Q: The target is the ribonuclease P protein component from Carboxydothermus hydrogenoformans: MNKCRFLSKNEEYRNIYQNGRSIASRYFVVYYLKNEDEKKLPSFGISVSKKIGKAVVRNRLRRRLKEALKRLCFEFLPGYDYVIIPRLSFKNDEFSVILEQLLYIIKLMKRSIDNA

The starting binder is an antibody Fv, numbered sequentially along each chain: VH: QVQLVESGGGVVRPGRSLRLSCAASGFTFSSYAMNWVRQAPGKGLEWVAYISRNLGITYYRDSVKGRFTISRDDSKNTLYLQMNSLRTEDTAVYYCARADQVHLPFNPVILIMDVWGLGTTVTVSS VL: DIVMTQSPLSLSVTPGEPASISCRSSQSLDVGLGLSELDWYLQKPGHSPQLLIYLASKRHSGVPDRFSGSGSGTEYTLKISRVEAEDVGVYYCMQNWSTSLTFGQGTKLEIK

Computed backbone of the complex, before any changes:
Amino acid sequence: MNKCRFLSKNEEYRNIYQNGRSIASRYFVVYYLKNEDEKKLPSFGISVSKKIGKAVVRNRLRRRLKEALKRLCFEFLPGYDYVIIPRLSFKNDEFSVILEQLLYIIKLMKRSIDNA
Amino acid sequence: QVQLVESGGGVVRPGRSLRLSCAASGFTFSSYAMNWVRQAPGKGLEWVAYISRNLGITYYRDSVKGRFTISRDDSKNTLYLQMNSLRTEDTAVYYCARADQVHLPFNPVILIMDVWGLGTTVTVSS
Amino acid sequence: DIVMTQSPLSLSVTPGEPASISCRSSQSLDVGLGLSELDWYLQKPGHSPQLLIYLASKRHSGVPDRFSGSGSGTEYTLKISRVEAEDVGVYYCMQNWSTSLTFGQGTKLEIK
């Protein structure tokens, strides 16, 4: 209904990496690719590097990021597909900190898109 | 000369509406994001609202969300603030400010308020 | 909201002497590369605000080099190496890190 979608296929990630633009903050990298339907709700992929830690650590971070993105869905521009990548420098996985740092990189991304 | 001139202020009772205008000249208005900032009598500066240059992205301080609407008409080089359901705490001088863009070596665009208008006074009192 | 706290709130300075104004933020304003989304404004008596310093340390065009900014993280300082009569007014720090911009309370600078 009003839910954002999460990417499930490797080809979707590959398409965004190959054809999209990226932006970085201290703790996140976001790839974004405009799709053809400007009114389409955001779609999200999450990519957590093996360098972050063992599978238990990565899966916990992935679950927390997914929940955060569900809450922040409407802060993202519609008509874009996104891949969210936590950087190795990100050590604090408290949910409130994740929300704050995602809101920050969303703001930076919007400024970059608006300025293009 | 780069200039911003606000108008539309006045004295109104609580619950009424006003529309502020900010006329821009001397620069390409459509190339800049814009802000409204207010200052209550004897008080400090308080940011009110932001509008992006192209995408219609807006932000509001919490105390004005749902009551105030920022908008722009690039064909008229004019920024607007529609203020509905006015309250006594909205009493202030209202400034418009141009947001200039500073590009960092990596992707982020940083915005600074480099040009300010002279202000227009809004008084909300019974 | 990010809370910006200035000190002192008032400052009386002999002409030619230095002045220093502190600003603390309730969270880090860092954006990387040693830069922070912290700006300084001056409002002279009877005038609208004017930008002095952006990104914590960069002087805006036309600002005299007696003004300097420093700091990172949550602590920032504006310094005036030699105060002149034209420097009187209220100084504000401001953060643009959040989508809800906030100013400090202001620091009033006066000449003794």

Where do they meet?

A: Mainly along a target helix bearing Y104, K107, R111, D114 and N115, beside a loop bearing R26 and Y27. The light chain sits around target Y104 and K107, heavy CDR-H3 around R111, and heavy CDR-H2 around D114. All structures and outcomes here are computed predictions, not laboratory measurements.

Q: What does W to L at light position 97 do?

A: This CDR-L3 tryptophan rests against target Q101 and Y104, and its backbone hydrogen-bonds to K107. The variant is predicted to bind far more tightly and becomes the current lead. Leucine keeps the target Y104 and K107 contacts but leaves Q101. Elsewhere, light E37 settles against target Y104 and loses its salt bridge to R111, among other shifts. The smaller side chain may let the light chain sit better on the helix.

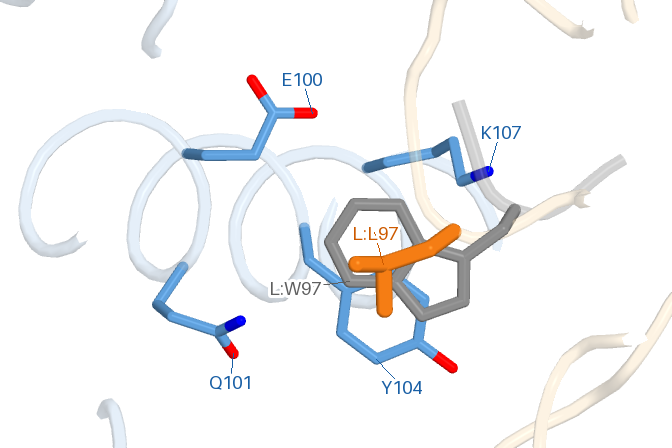
Light W to L at position 97 is shown with target E100, Q101, Y104 and K107, with the old side chain gray, the new one orange and target residues blue. Throughout, dashed lines are the polar contacts of just the one model drawn; the text counts only contacts that most of the models share.

Q: And L to E at heavy position 111?

A: This CDR-H3 leucine lies against target R111. The mutation is a predicted gain and is carried forward. Glutamate keeps that contact and adds a salt bridge to the same arginine, so complementary charge is the likely benefit.

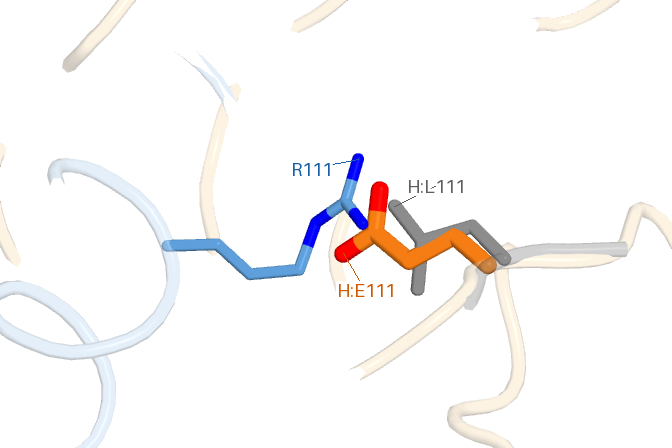
Heavy L to E at position 111 is shown with target R111.

Q: What about R to Q at heavy position 53?

A: This CDR-H2 arginine touches and hydrogen-bonds to target N115, while its backbone bonds to D114. The variant ranks far worse than the current lead. No reliable pose emerges, so glutamine's contacts cannot be read.

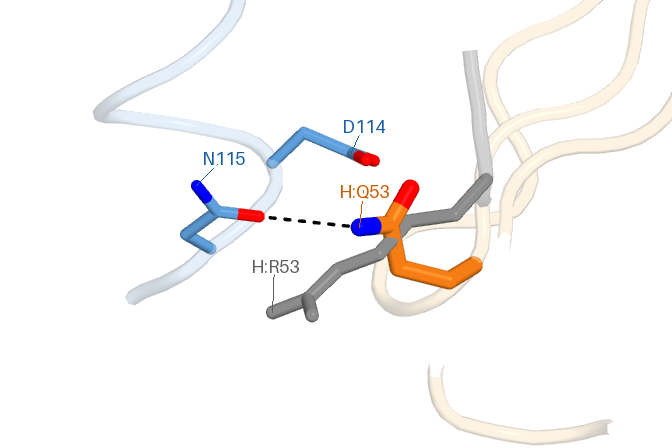
Heavy R to Q at position 53 is shown with target D114 and N115.

Q: And R to Y at heavy position 53?

A: The arginine starts with the same contacts to target D114 and N115. The predicted loss is large, and arginine stays. The pose is again uncertain, though a rigid ring may be a poor substitute for a long, flexible hydrogen-bond donor.

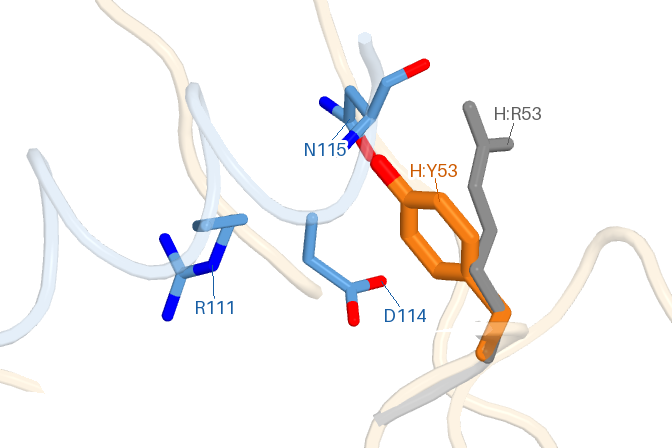
Heavy R to Y at position 53 is laid onto the earlier design's pose, beside target R111, D114 and N115.

Q: How does Q to A at heavy position 101 fare?

A: This CDR-H3 glutamine hydrogen-bonds to target N115. The variant is predicted to bind more weakly and is set aside. Alanine only grazes that asparagine, and heavy Y59 loses contact with target K107. Removing a polar group from these polar surroundings may be the cost.

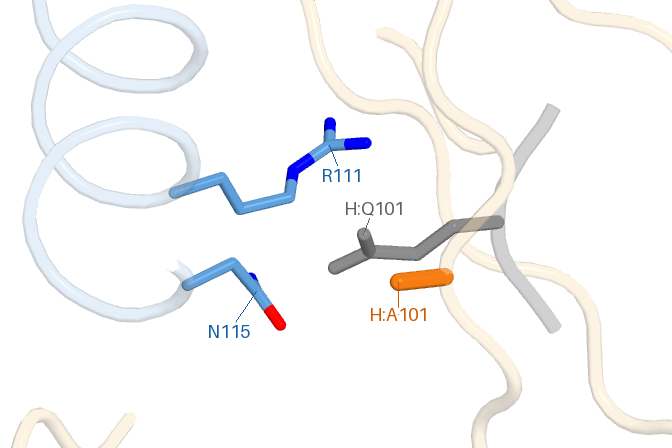
Heavy Q to A at position 101 is shown with target R111 and N115.

Q: What happens with E to W at heavy position 111?

A: The glutamate lies against target R111 and forms a salt bridge with it. The modelled interface deteriorates sharply, so glutamate stays. Tryptophan still touches the arginine but cannot pair with its charge. Heavy R53 also loses its bond to target N115, and contacts from heavy Y59 and light D30 slip, suggesting that bulk adds to the cost of the missing charge.

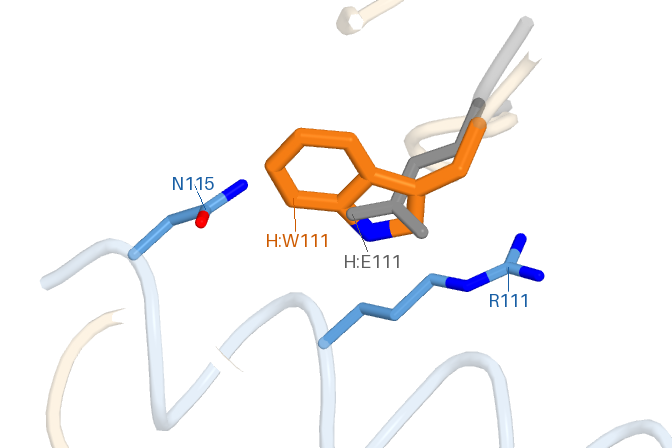
Heavy E to W at position 111 is shown with target R111 and N115.

Q: And G to L at light position 32?

A: This CDR-L1 glycine hardly reaches target R26. The variant ranks better and becomes the current lead. Leucine nestles against target Y104, and light V31 gains a backbone-to-backbone hydrogen bond with target R26. Heavy S52 and P108 also gain packing, against target D114 and I23 respectively. Covering the tyrosine ring with a nonpolar side chain plausibly steadies the loop.

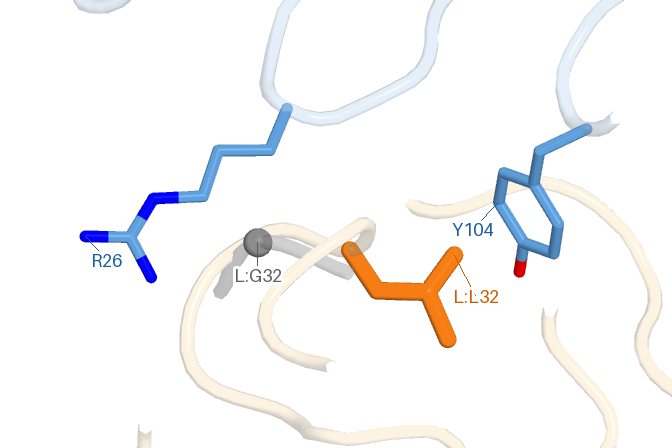
Light G to L at position 32 is shown with target R26 and Y104.

Q: What does Y to S at heavy position 59 do?

A: This CDR-H2 tyrosine leans on target K107. The mutation is predicted to be neutral and is not kept. Serine makes no lasting target contact, which suggests that the ring contributes little.

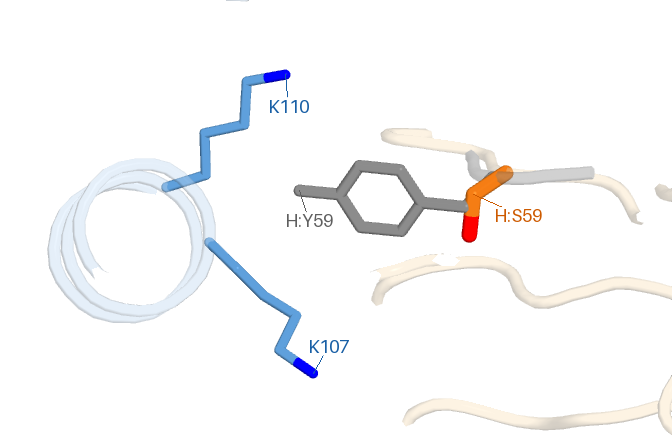
Heavy Y to S at position 59 is shown with target K107 and K110.

Q: What about R to Q at heavy position 53, now on this lead?

A: The arginine still bonds to target N115 and, through its backbone, to D114. The variant ranks worse, and the current lead stands. This time there is a pose: glutamine touches target D114 and hydrogen-bonds to N115, but the backbone bond is gone. Heavy S52, light L32 and light T99 also lose packing. Arginine may help seat the whole interface in a way that bonding to target N115 alone does not.

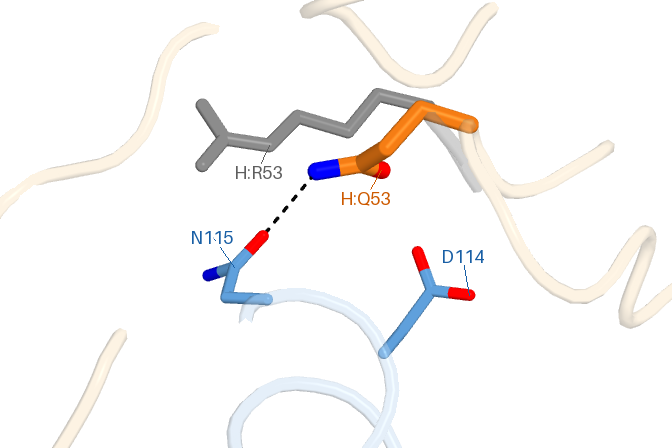
Heavy R to Q at position 53 is shown beside target D114 and N115.

Q: And S to R at light position 28?

A: This CDR-L1 serine has no consistent target contact. The ranking is about the same, so serine stays. The new arginine comes near target R26, a like charge, and heavy S52 loses its packing against target D114. Any repulsion seems small, perhaps because solvent screens it.

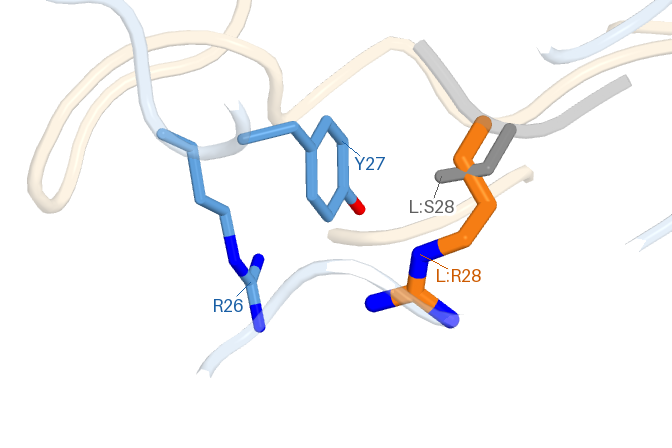
Light S to R at position 28 is shown with target R26 and Y27.

Q: How does V to F at light position 31 fare?

A: This CDR-L1 valine touches target Y104 and shares a backbone hydrogen bond with R26. The mutation is predicted to be strongly deleterious and is dropped. Phenylalanine keeps both contacts, so the local picture does not explain the loss. Farther off, heavy P108 leaves target I23 and L108 and heavy S52 loses packing, although heavy R53 gains a bond to the backbone of target N115. The larger ring may shift how the Fv sits.

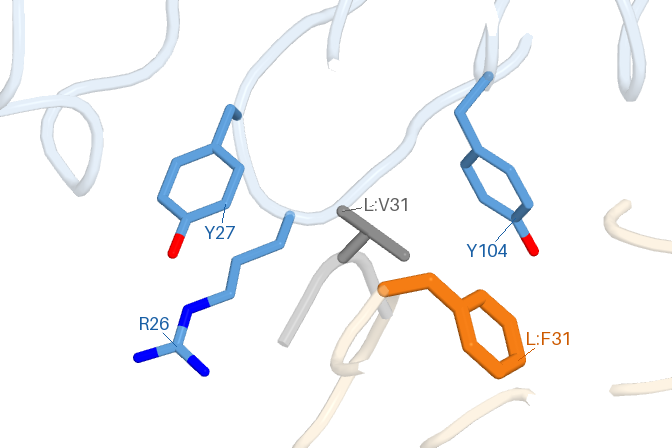
Light V to F at position 31 is shown with target R26, Y27 and Y104.

Q: What happens with N to K at heavy position 54?

A: This CDR-H2 asparagine hydrogen-bonds to target D114 through both backbone and side chain. Predicted binding is essentially unchanged, and the current lead stands. Lysine keeps only the backbone bond, and heavy S52 loses packing against the same aspartate. The backbone is probably what matters at this position.

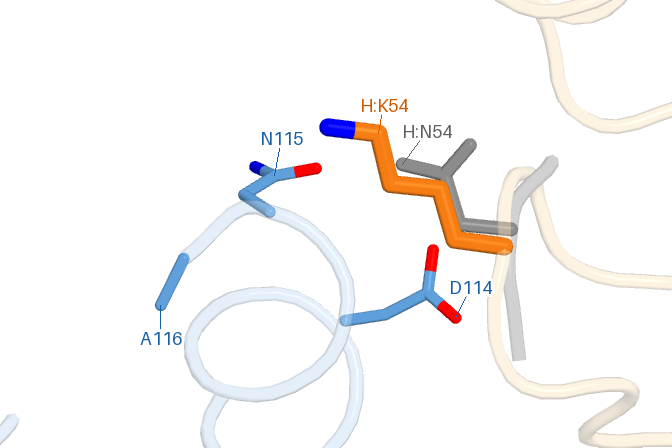
Heavy N to K at position 54 is shown with target D114, N115 and A116.

Q: And Q to S at heavy position 101?

A: The glutamine still hydrogen-bonds to target N115. The variant ranks about level with the current lead and is not adopted. Serine has no stable target contact, and heavy S52 again loses packing. The glutamine's bond therefore looks dispensable and cannot alone explain the loss with alanine. Polarity may matter, but the two mutations also sit on different leads.

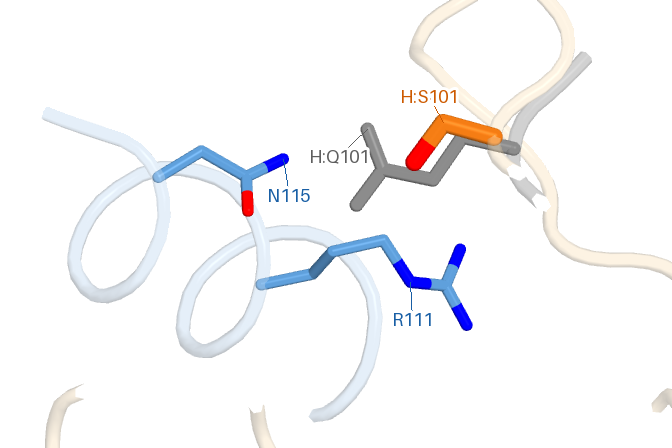
Heavy Q to S at position 101 is shown with target R111 and N115.

Q: What about Y to D at heavy position 59?

A: The tyrosine rests against target K107. The mutation is predicted to be neutral, so tyrosine stays. Aspartate forms no persistent contact despite the nearby target lysines, suggesting that an opposite charge helps little unless it is placed to pair.

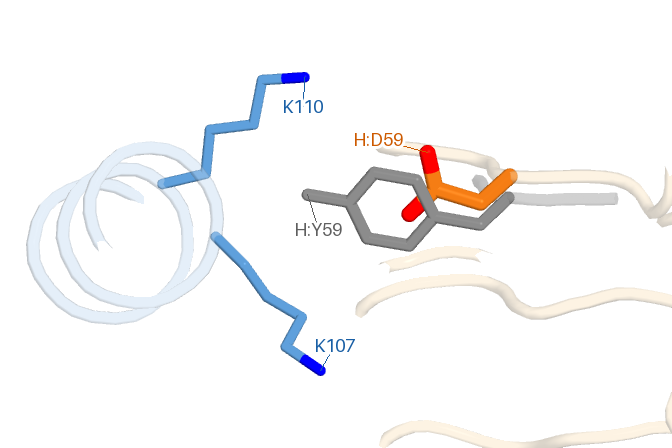
Heavy Y to D at position 59 is shown with target K107 and K110.

Q: Which design ranks best overall?

A: The one combining W to L at light position 97, L to E at heavy position 111 and G to L at light position 32. It ranks far better than the start, and its interface is predicted with confidence. Its sequence is: VH: QVQLVESGGGVVRPGRSLRLSCAASGFTFSSYAMNWVRQAPGKGLEWVAYISRNLGITYYRDSVKGRFTISRDDSKNTLYLQMNSLRTEDTAVYYCARADQVHLPFNPVIEIMDVWGLGTTVTVSS VL: DIVMTQSPLSLSVTPGEPASISCRSSQSLDVLLGLSELDWYLQKPGHSPQLLIYLASKRHSGVPDRFSGSGSGTEYTLKISRVEAEDVGVYYCMQNLSTSLTFGQGTKLEIK

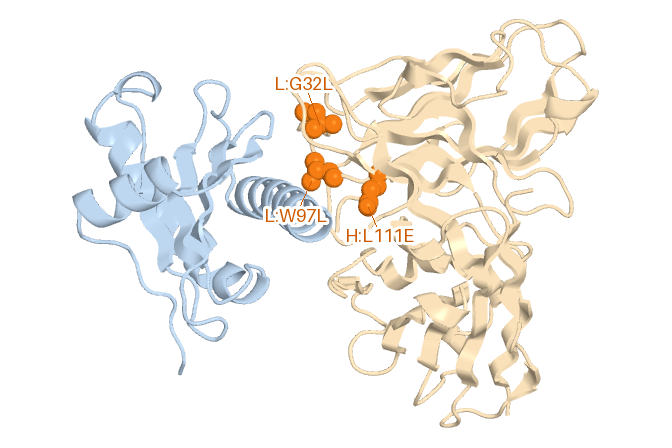
The whole final complex is shown with the target pale blue, the binder pale orange and the side chains that differ from the start as orange spheres.

Q: What does this target want from a binder?

A: The predictions favor moderately sized aliphatic side chains around target Y104: leucine at light positions 32 and 97, and valine at light 31. They favor glutamate at heavy 111, paired with target R111, and arginine at heavy 53, beside target D114 and N115. Backbone hydrogen bonds also run through the interface, from CDR-H2 to target D114, CDR-L3 to target K107 and CDR-L1 to the target's R26 loop.

Heavy positions 54 and 59 and light 28 tolerate the mutations tried, with no predicted gain, and heavy 101 accepts serine. The predictions argue against alanine at heavy 101, glutamine or tyrosine at heavy 53, and bulky aromatic rings at light 31, light 97 and heavy 111.